Mutating a nanobody against a Tudor domain-containing protein

The target is a Tudor domain-containing protein from Boreoeutheria: MDEDMHYNKVEDVVGSHVEDAVTFWAQSINRNKDIMKIGCSLSEVCPHANSVFGNLDPKKIYGGLFSEDKCWYRCKVLKIISDEKCLVRYVDYGNTEILNRSDIVEIPLNLQFSSVAKKYRLWGLQIPSGQEVTQFDQGRTFLGSLIFEKEIKMRIKATYQDGTVIAQAEYGSVDI

The starting nanobody, numbered sequentially rather than by an antibody scheme: EVQLVESGGGLVQAGGSLRLSCVASGISSRTGAQAWYRQPPGNERDWVATIRGSSTKYADSVKGRFTVSRDNAKNTLYLQMNSLEPEDTATYYCWDRRYEIWGQGTLVTVSS

The predicted pose of the binder on its target:
């Protein structure tokens, strides 16, 4: 049996959402075409799709209308808040929002494939020799500044059962 | 670092036109959605328009007058504003969904 085929591989990613001091969501830059195709497909189908009347399936991917930019994104229901409101996660970006059920719609089976974004948990940072940065004492503010400002390299160390990737961030664009 | 820089604002008479630009730097490619917002003096920031791929969406107050477009080769987002009204006076900001960043804004003043 193959060992984890992703162990020690490096992915170039763009951070999309900070969850806590060591946890964030990011998209591989090699998925850029998928991001565009998903967006185009959702823009065409979601305005005409039906709201979900019945039970929401937490494993199913839906279309959600993001309040910030008024675009449709793929989402999963994390929690039912009330008869009218659900907490969702936008699976291709990682952020969450409380949506009205009228803003959650069914999407076709061909859009049910795995998310573009992955959840990363930092193992550590790797910087050019002669410098060390410890991230854990400075919390979410520093993590946000690291991942939102540039593309970063992530060296994969493990994957949890829930799909969370444990990785070392290799911040190679220090002002040299 | 990723930066968005708006330009093209200025003073224009009602009925006139302006084209705003938003140049992105520090990005290897622009994917996903980009949007324009505006903040009228003393008010909250309002959504104006979004582009994602070939899909565009507009606030009701600007439909038919404003056009959002994008030049991916130049990493530039545009907002063509026609038939301007005094109520369009605001600082205009661009926004990138993927990076969740804002530009610094460009002021548009429409005189009657």
């Amino acid at each position: 049996m193959d060992e984890d085929m992703h162990y020690n591989k490096v992915e170039d990613v763009v951070g999309s959402h900070v969850e806590d001091a060591v946890t964030f969501w990011a998209q591989s830059i090699n998925r850029n075409k998928d991001i565009m195709k998903i967006g185009c497909s959702l823009s065409e189908v979601c305005p005409h799709a039906n709201s979900v009347f019945g039970n929401l399936d937490p494993k199913k991917i839906y279309g959600g209308l993001f309040s910030e930019d008024k675009c449709w994104y793929r989402c999963k229901v994390l929690k039912i808040i009330s008869d009218e409101k659900c907490l969702v996660r936008y699976v291709d970006y990682g952020n969450t929002e409380i949506l009205n059920r009228s803003d959650i719609v069914e999407i076709p089976l061909n859009l049910q494939f795995s998310s573009v974004a992955k959840k990363y948990r930092l193992w550590g940072l790797q910087i050019p020799s002669g410098q060390e940065v410890t991230q854990f004492d400075q919390g979410r503010t520093f993590l946000g500044s690291l991942i939102f400002e540039k593309e970063i390299k992530m060296r994969i160390k493990a994957t949890y059962q829930d799909g969370t990737v444990i990785a070392q961030a290799e911040y190679g664009s220090v002002d040299i | 670092e990723v930066q968005l820089v708006e330009s093209g604002g200025g003073l224009v008479q009602a009925g006139g036109s302006l084209r705003l630009s938003c140049v992105a730097s520090g990005i290897s490619s622009r994917t996903g959605a980009q949007a324009w917002y505006r903040q009228p003096p003393g008010n909250e920031r309002d959504w104006v328009a979004t582009i994602r791929g070939s899909s565009t969406k507009y606030a009701d107050s600007v439909k038919g007058r404003f056009t959002v477009s994008r030049d991916n080769a130049k990493n530039t987002l545009y907002l063509q504003m026609n038939s301007l009204e005094p109520e369009d006076t605001a600082t205009y900001y661009c926004w990138d969904r993927r990076y969740e960043i804002w530009g610094q804004g460009t002021l548009v003043t429409v005189s009657s």

All structures and changes in binding described here are computed, not measured.

With Arg98Ser, in the binder's CDR3, predicted engagement of the target wanes. Arg98 lies against target Val14 and hydrogen-bonds to Gln27 and Asn32, whereas serine only grazes target Phe148. It is probably too short to supply either the nonpolar contact or the hydrogen bonds. The starting design remains the current lead.

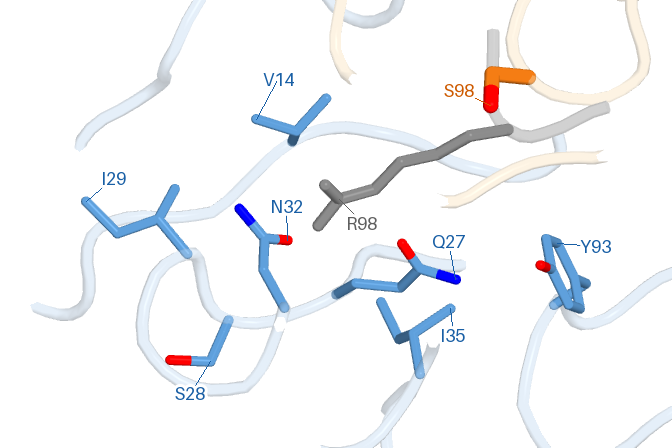
Arg98Ser near target Val14, Gln27 and Asn32, with the old side chain gray, the new one orange and target residues blue. Here and below, any dashes link polar atoms that lie close in one sampled model; the description keeps to bonds found in a majority of the models.

The predicted verdict on Gln34Thr/Arg98Leu is improved binding. Leu98 gives up arginine's hydrogen bonds but settles against target Val14, Ser16 and Tyr93, and binder Tyr99 gains contact with target Phe148. Position 34, in CDR1, has no lasting target contact with either residue. A greasy side chain suiting the valine and tyrosine is the likelier explanation, though the mutations are not tested apart. Both go into the current lead.

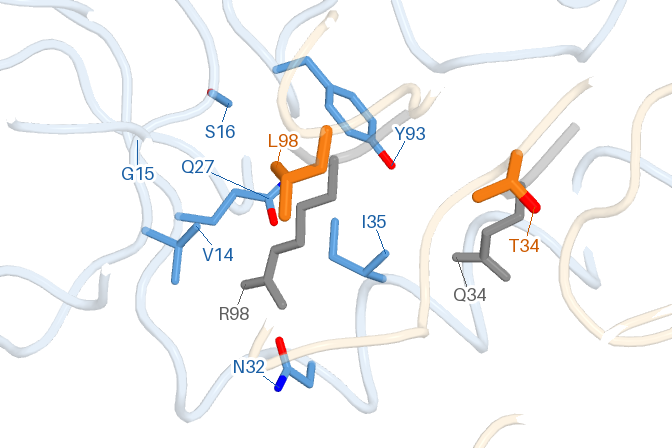
Gln34Thr/Arg98Leu, with target Val14, Ser16, Gln27, Asn32 and Tyr93.

Arg97Met in CDR3, compared with the current lead, produces much looser predicted binding, and the mutant cannot be placed reliably on the target. Arg97 sits among target Phe66, Tyr73 and Tyr93 and hydrogen-bonds to Tyr73 and Asn95. Aromatic rings attract a positive charge through cation-pi interactions. Methionine is long and flexible too, but lacks the charge and the hydrogen-bond donors, which suggests that filling the space is not enough.

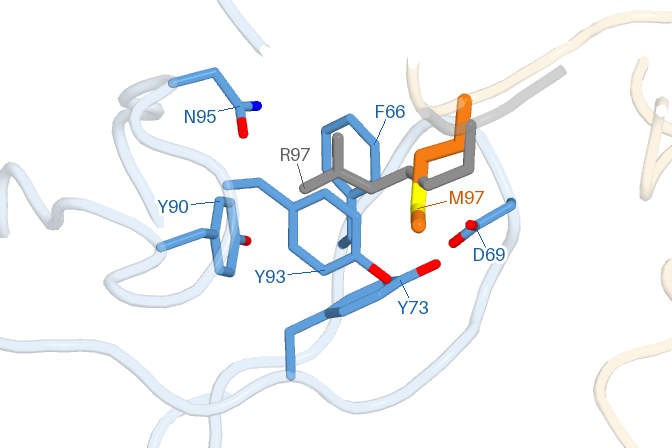
Arg97Met laid onto the earlier design's pose, with target Phe66, Tyr73, Tyr93 and Asn95.

Following Thr31Ile/Thr50Ile, the binder is expected to bind far more weakly, with no dependable binding geometry. In the current lead, Thr31 of CDR1 rests against target Met36. Thr50 of CDR2 touches target Asp69 and Cys71 and hydrogen-bonds to the Asp69 backbone. Isoleucine removes the hydroxyl and adds bulk at each site. Losing that hydrogen bond or crowding the target loop could be responsible, but position 31 cannot be ruled out.

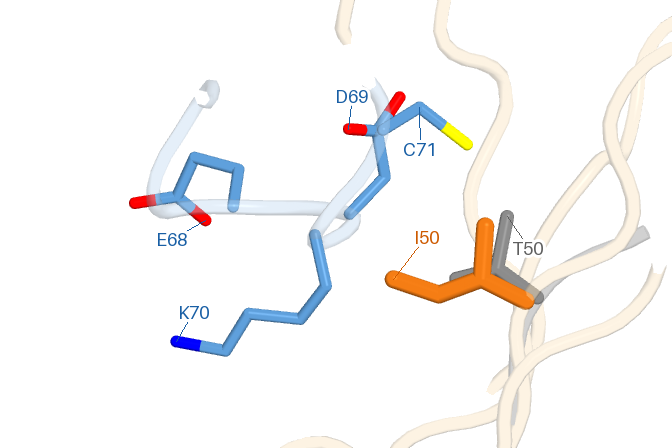
Thr50Ile laid onto the earlier design's pose, beside target Glu68, Asp69, Lys70 and Cys71.

With Thr31Ser, modelled engagement of the target stays about the same. Serine keeps threonine's contact with target Met36 and also touches Asn32 on the same helix. The methyl group seems dispensable here, with either small hydroxyl side chain serving. The current lead keeps Thr31.

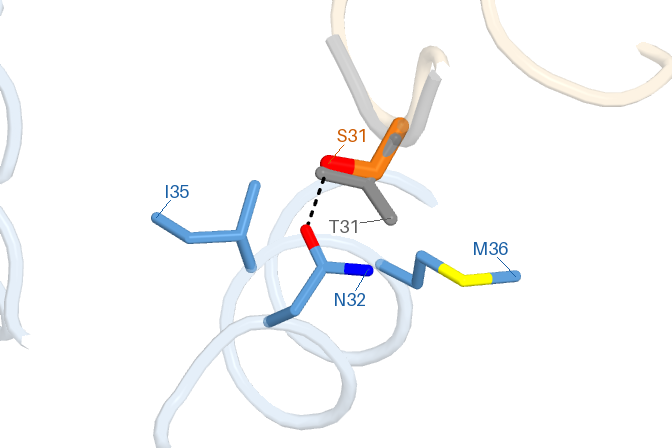
Thr31Ser beside target Asn32, Ile35 and Met36.

The computed verdict on Thr50Ala/Tyr99Phe is reduced binding. Ala50 still touches target Asp69 but loses the backbone hydrogen bond and the Cys71 contact. In CDR3, Phe99 stays against target Val14 while trading Phe148 for Glu149. Despite some new contacts elsewhere, binder Arg52 loses its hydrogen bond to target Ser43, and binder Arg97 its bond to target Tyr73. Each mutation removes a hydroxyl, and Thr50's has the clearer job, but either could contribute. Neither is kept.

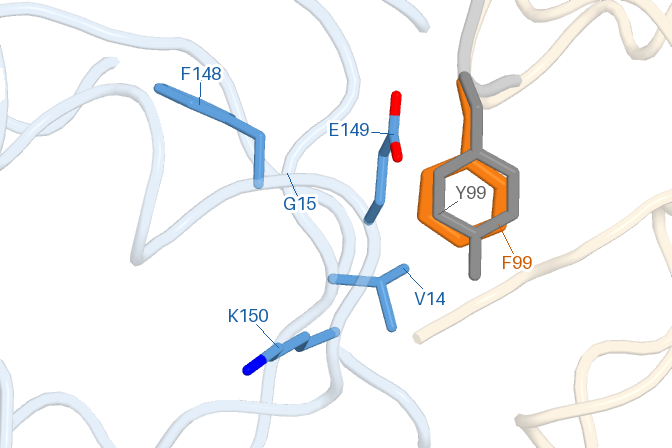
Tyr99Phe with target Val14, Phe148 and Glu149.

Set against the current lead, Arg97Glu gives far looser predicted binding and no trustworthy placement. It puts a shorter, negative side chain where arginine meets target Phe66, Tyr73 and Tyr93. A carboxylate is a poor partner for electron-rich ring faces, and nearby target Asp69 may repel it too. Together with the methionine result, this points to a site that wants a cation.

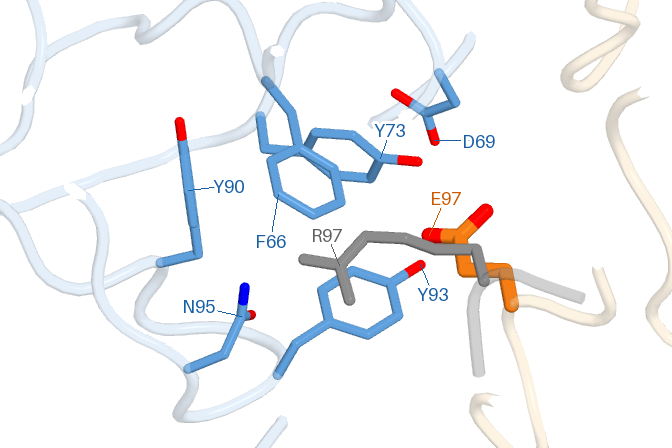
Arg97Glu laid onto the earlier design's pose, with target Phe66, Asp69, Tyr73 and Tyr93.

After Ser28Val/Glu100Gly, the binder is predicted to hold the target much more weakly. Ser28 in CDR1 touches and hydrogen-bonds to target Glu151, while Glu100 in CDR3 brushes target Ser16, His17 and Asn95. Neither replacement keeps a steady contact. Binder Arg52 also gains contact with target Tyr73 but loses its bond to Ser43. Valine cannot replace serine's hydroxyl, and glycine may loosen CDR3, so both are plausible causes. The pair is dropped.

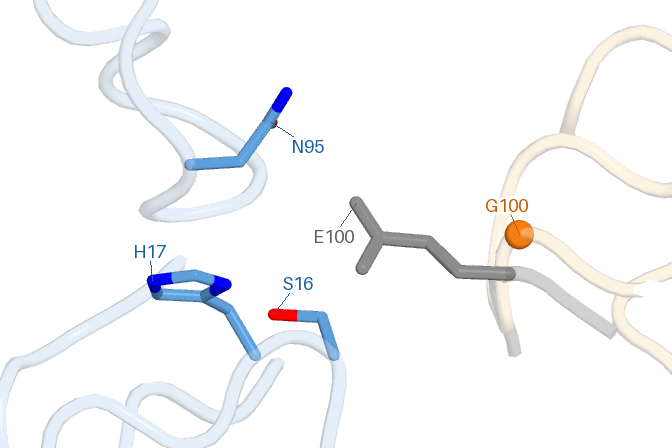
Glu100Gly near target Ser16, His17 and Asn95.

For Gly26Pro/Arg97Lys, predicted engagement falls sharply. Lys97 still sits among target Phe66, Tyr73 and Tyr93 and bonds to Asn95, but the hydrogen bond to Tyr73 is gone. Contact with target Val14 is lost by binder Leu98 and gained by binder Arg30. Position 26 in CDR1 skims target Glu149 before and after. Arginine's flat, multi-donor guanidinium may matter beyond its charge, although proline could also be distorting CDR1. The current lead stands.

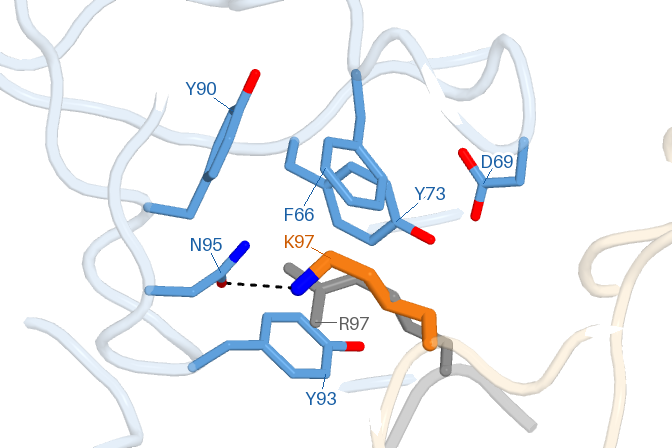
Arg97Lys with target Phe66, Tyr73, Tyr93 and Asn95.

On Ser55Thr/Arg97Tyr, the predicted verdict is greatly reduced binding, and the complex has no reliable arrangement. Ser55 in CDR2 only grazes target Ser43, and threonine is a modest change. Tyr97 offers a rigid, neutral ring to an aromatic pocket that previously held a flexible cation. Given the single mutants at 97, that is the likelier cause.

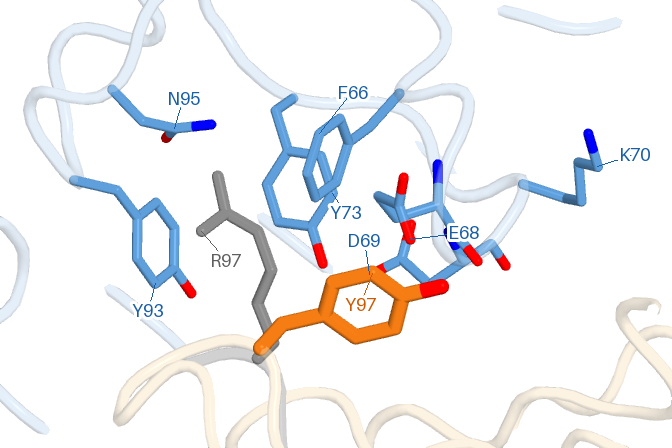
Arg97Tyr laid onto the earlier design's pose, with target Phe66, Tyr73, Tyr93 and Asn95.

Ser29Trp/Arg52Thr, relative to the current lead, produces much looser modelled binding, with the binder's position left uncertain. Arg52 in CDR2 lies along target Gly39 and Cys71 and hydrogen-bonds to Ser43 and the backbones of Gly39 and Trp72, bridging a helix and a strand. Threonine is probably too short to span them. However, tryptophan also adds considerable bulk in CDR1, where Ser29 just brushes target Asn32, so the cause is not isolated.

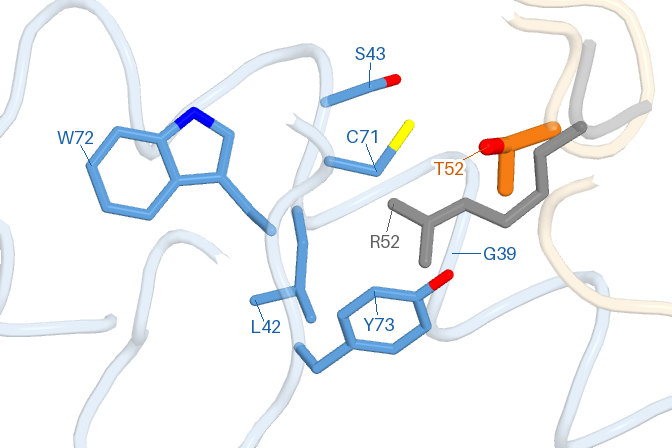
Arg52Thr with target Gly39, Ser43, Cys71 and Trp72.

Following Arg97Leu/Leu98Ala, the binder is computed to bind far more weakly, and no credible docked structure emerges. Leucine cannot reproduce Arg97's charge or its hydrogen bonds to target Tyr73 and Asn95. Alanine removes most of the side chain that meets target Val14, Ser16 and Tyr93. The change at 97 may well be enough, so this says little about alanine itself.

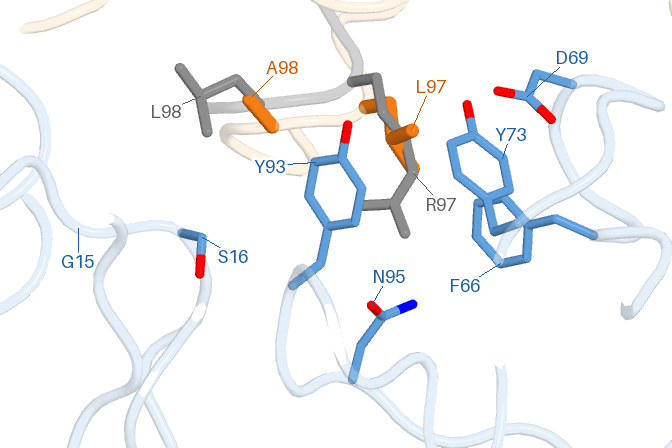
Arg97Leu/Leu98Ala with target Ser16, Phe66, Tyr73, Tyr93 and Asn95.

With Arg30Phe in CDR1, predicted engagement of the target strengthens. Arg30 has no persistent target contact, and Phe30 makes only a glancing one with target Met36. Phenylalanine and methionine are chemically compatible, but so light a touch does not really explain the gain. An effect on the loop's shape is possible. This mutant becomes the current lead.

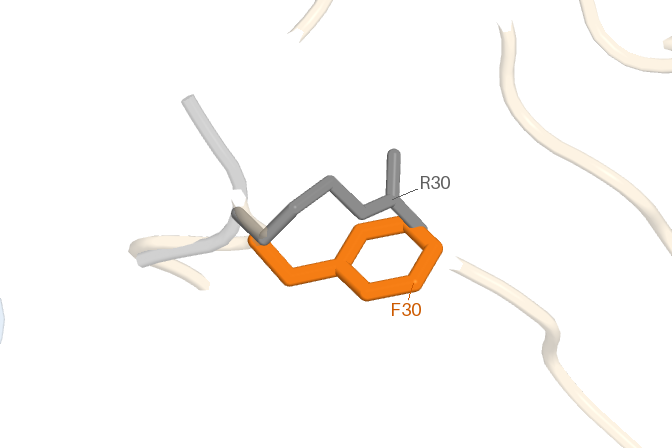
Arg30Phe, with no target residue close enough to be drawn.

The modelled verdict on Thr31Met/Arg52Asn is sharply reduced binding, without a dependable placement. Thr31 rests against target Asn32 in the current lead, and methionine may be too large there. Asn52 can donate hydrogen bonds but has neither the length nor the charge that arginine brings to target Gly39, Ser43 and Trp72. The two effects cannot be separated.

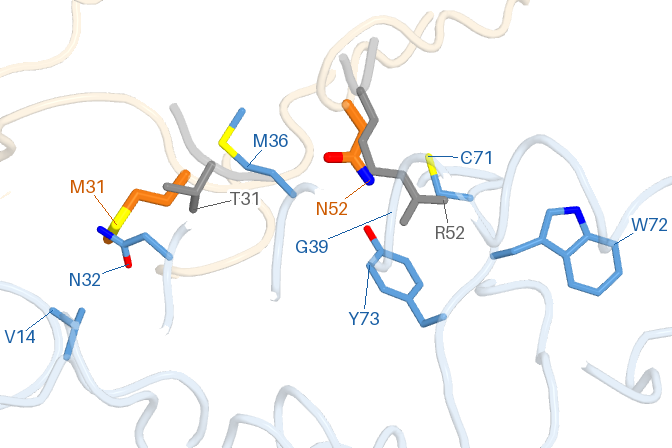
Thr31Met/Arg52Asn with target Asn32, Met36, Gly39, Cys71 and Trp72.

Compared with the current lead, Leu98Gly produces far looser predicted binding. Leu98 is nestled against target Val14, Ser16, Gln27 and Tyr93, while glycine merely skims Gly15 and Ser16. Binder Arg52 also loses its hydrogen bonds to target Gly39 and Ser43, hinting that the effect spreads across the interface. As with serine, the likely problem is too little side chain, perhaps compounded by a floppier loop.

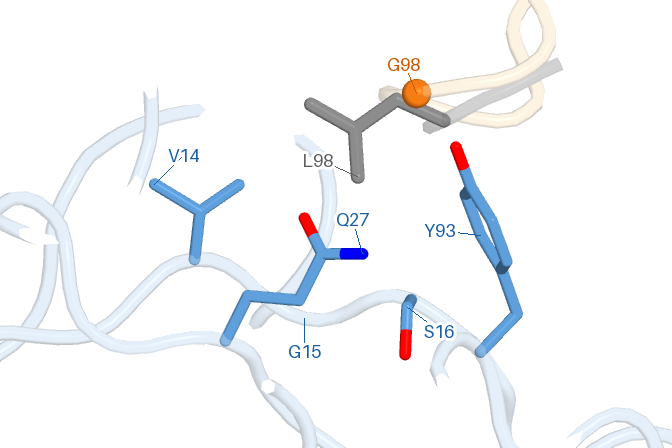
Leu98Gly with target Val14, Gly15, Ser16, Gln27 and Tyr93.

After Arg52Asn/Tyr99Ile, the binder is expected to bind much more weakly. Asn52 makes only faint contact with target Gly39 and Cys71 and none of arginine's hydrogen bonds, supporting the idea that reach matters. Ile99 just brushes target Val14 and Gly15, where tyrosine lay firmly against Val14. Binder Arg97 also loses its bond to target Tyr73. Both mutations thin the interface, and neither is kept.

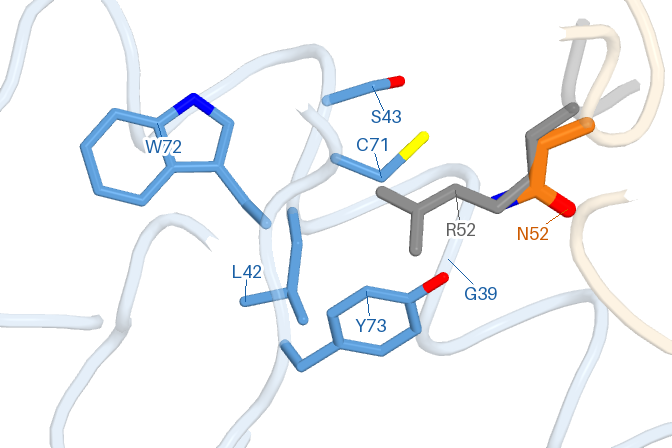
Arg52Asn with target Gly39, Ser43, Cys71 and Trp72.

With Leu98Val/Glu100Met, computed engagement of the target increases. Val98 touches more lightly than leucine, brushing target Val14, Gly15, Gln27, Ile35 and Tyr93. Met100, however, lies firmly against target Ser16 and Phe148, where glutamate made only peripheral contacts. Binder Tyr99 gains a backbone-to-backbone hydrogen bond with target Glu149, binder Ile101 also meets Glu149, and framework Trp47 reaches target Asp69. In exchange, binder Tyr37 loses some contact with target Glu68, and binder Trp95 leaves target Phe66. Methionine plausibly helps seat CDR3 against the Phe148 loop, but valine may share the credit. Both are carried forward.

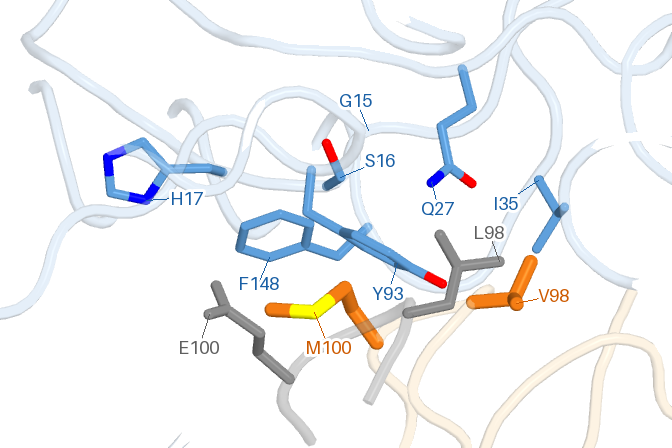
Leu98Val/Glu100Met with target Ser16, Gln27, Ile35, Tyr93 and Phe148.

The best design overall is therefore Arg30Phe/Gln34Thr/Arg98Val/Glu100Met. It has a confidently modelled interface and is predicted to bind far better than the starting nanobody.

Its sequence is: EVQLVESGGGLVQAGGSLRLSCVASGISSFTGATAWYRQPPGNERDWVATIRGSSTKYADSVKGRFTVSRDNAKNTLYLQMNSLEPEDTATYYCWDRVYMIWGQGTLVTVSS

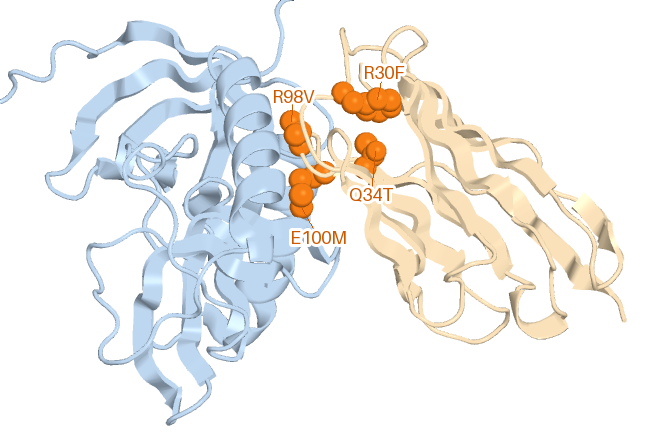
The whole final complex, with the target pale blue, the binder pale orange and the side chains that differ from the start as orange spheres.

The predictions favor a binder with two arginine anchors. Arg97 occupies the target's aromatic pocket, contacting Tyr93 and bonding to Asn95 in the final design, and every mutant replacing it does far worse. Arg52 bridges target Gly39, Ser43 and Trp72. It also looks important, though it is only ever changed alongside another residue. Around these, binder Thr50, Tyr37 and Lys57 hydrogen-bond to the backbone of the target's Glu68 to Lys70 loop, with Trp47 lying against it. Of that group only Thr50 is varied, and the results favor keeping it.

Beyond the anchors, the predictions favor hydrophobic side chains in CDR3: leucine or valine at 98 near target Val14 and Tyr93, and methionine at 100 (tested together with Val98) against Ser16 and Phe148. Tyr99 and Ile101 complete the contact with target Glu149. In CDR1, threonine or serine suits position 31, and phenylalanine is preferred over arginine at 30 for unclear reasons. The clearest things to avoid are neutral or acidic residues at 97 and serine or glycine at 98. On evidence from double mutants only, the predictions also discourage lysine at 97, shortening Arg52, enlarging position 31, and removing the hydroxyl at 28 or 50.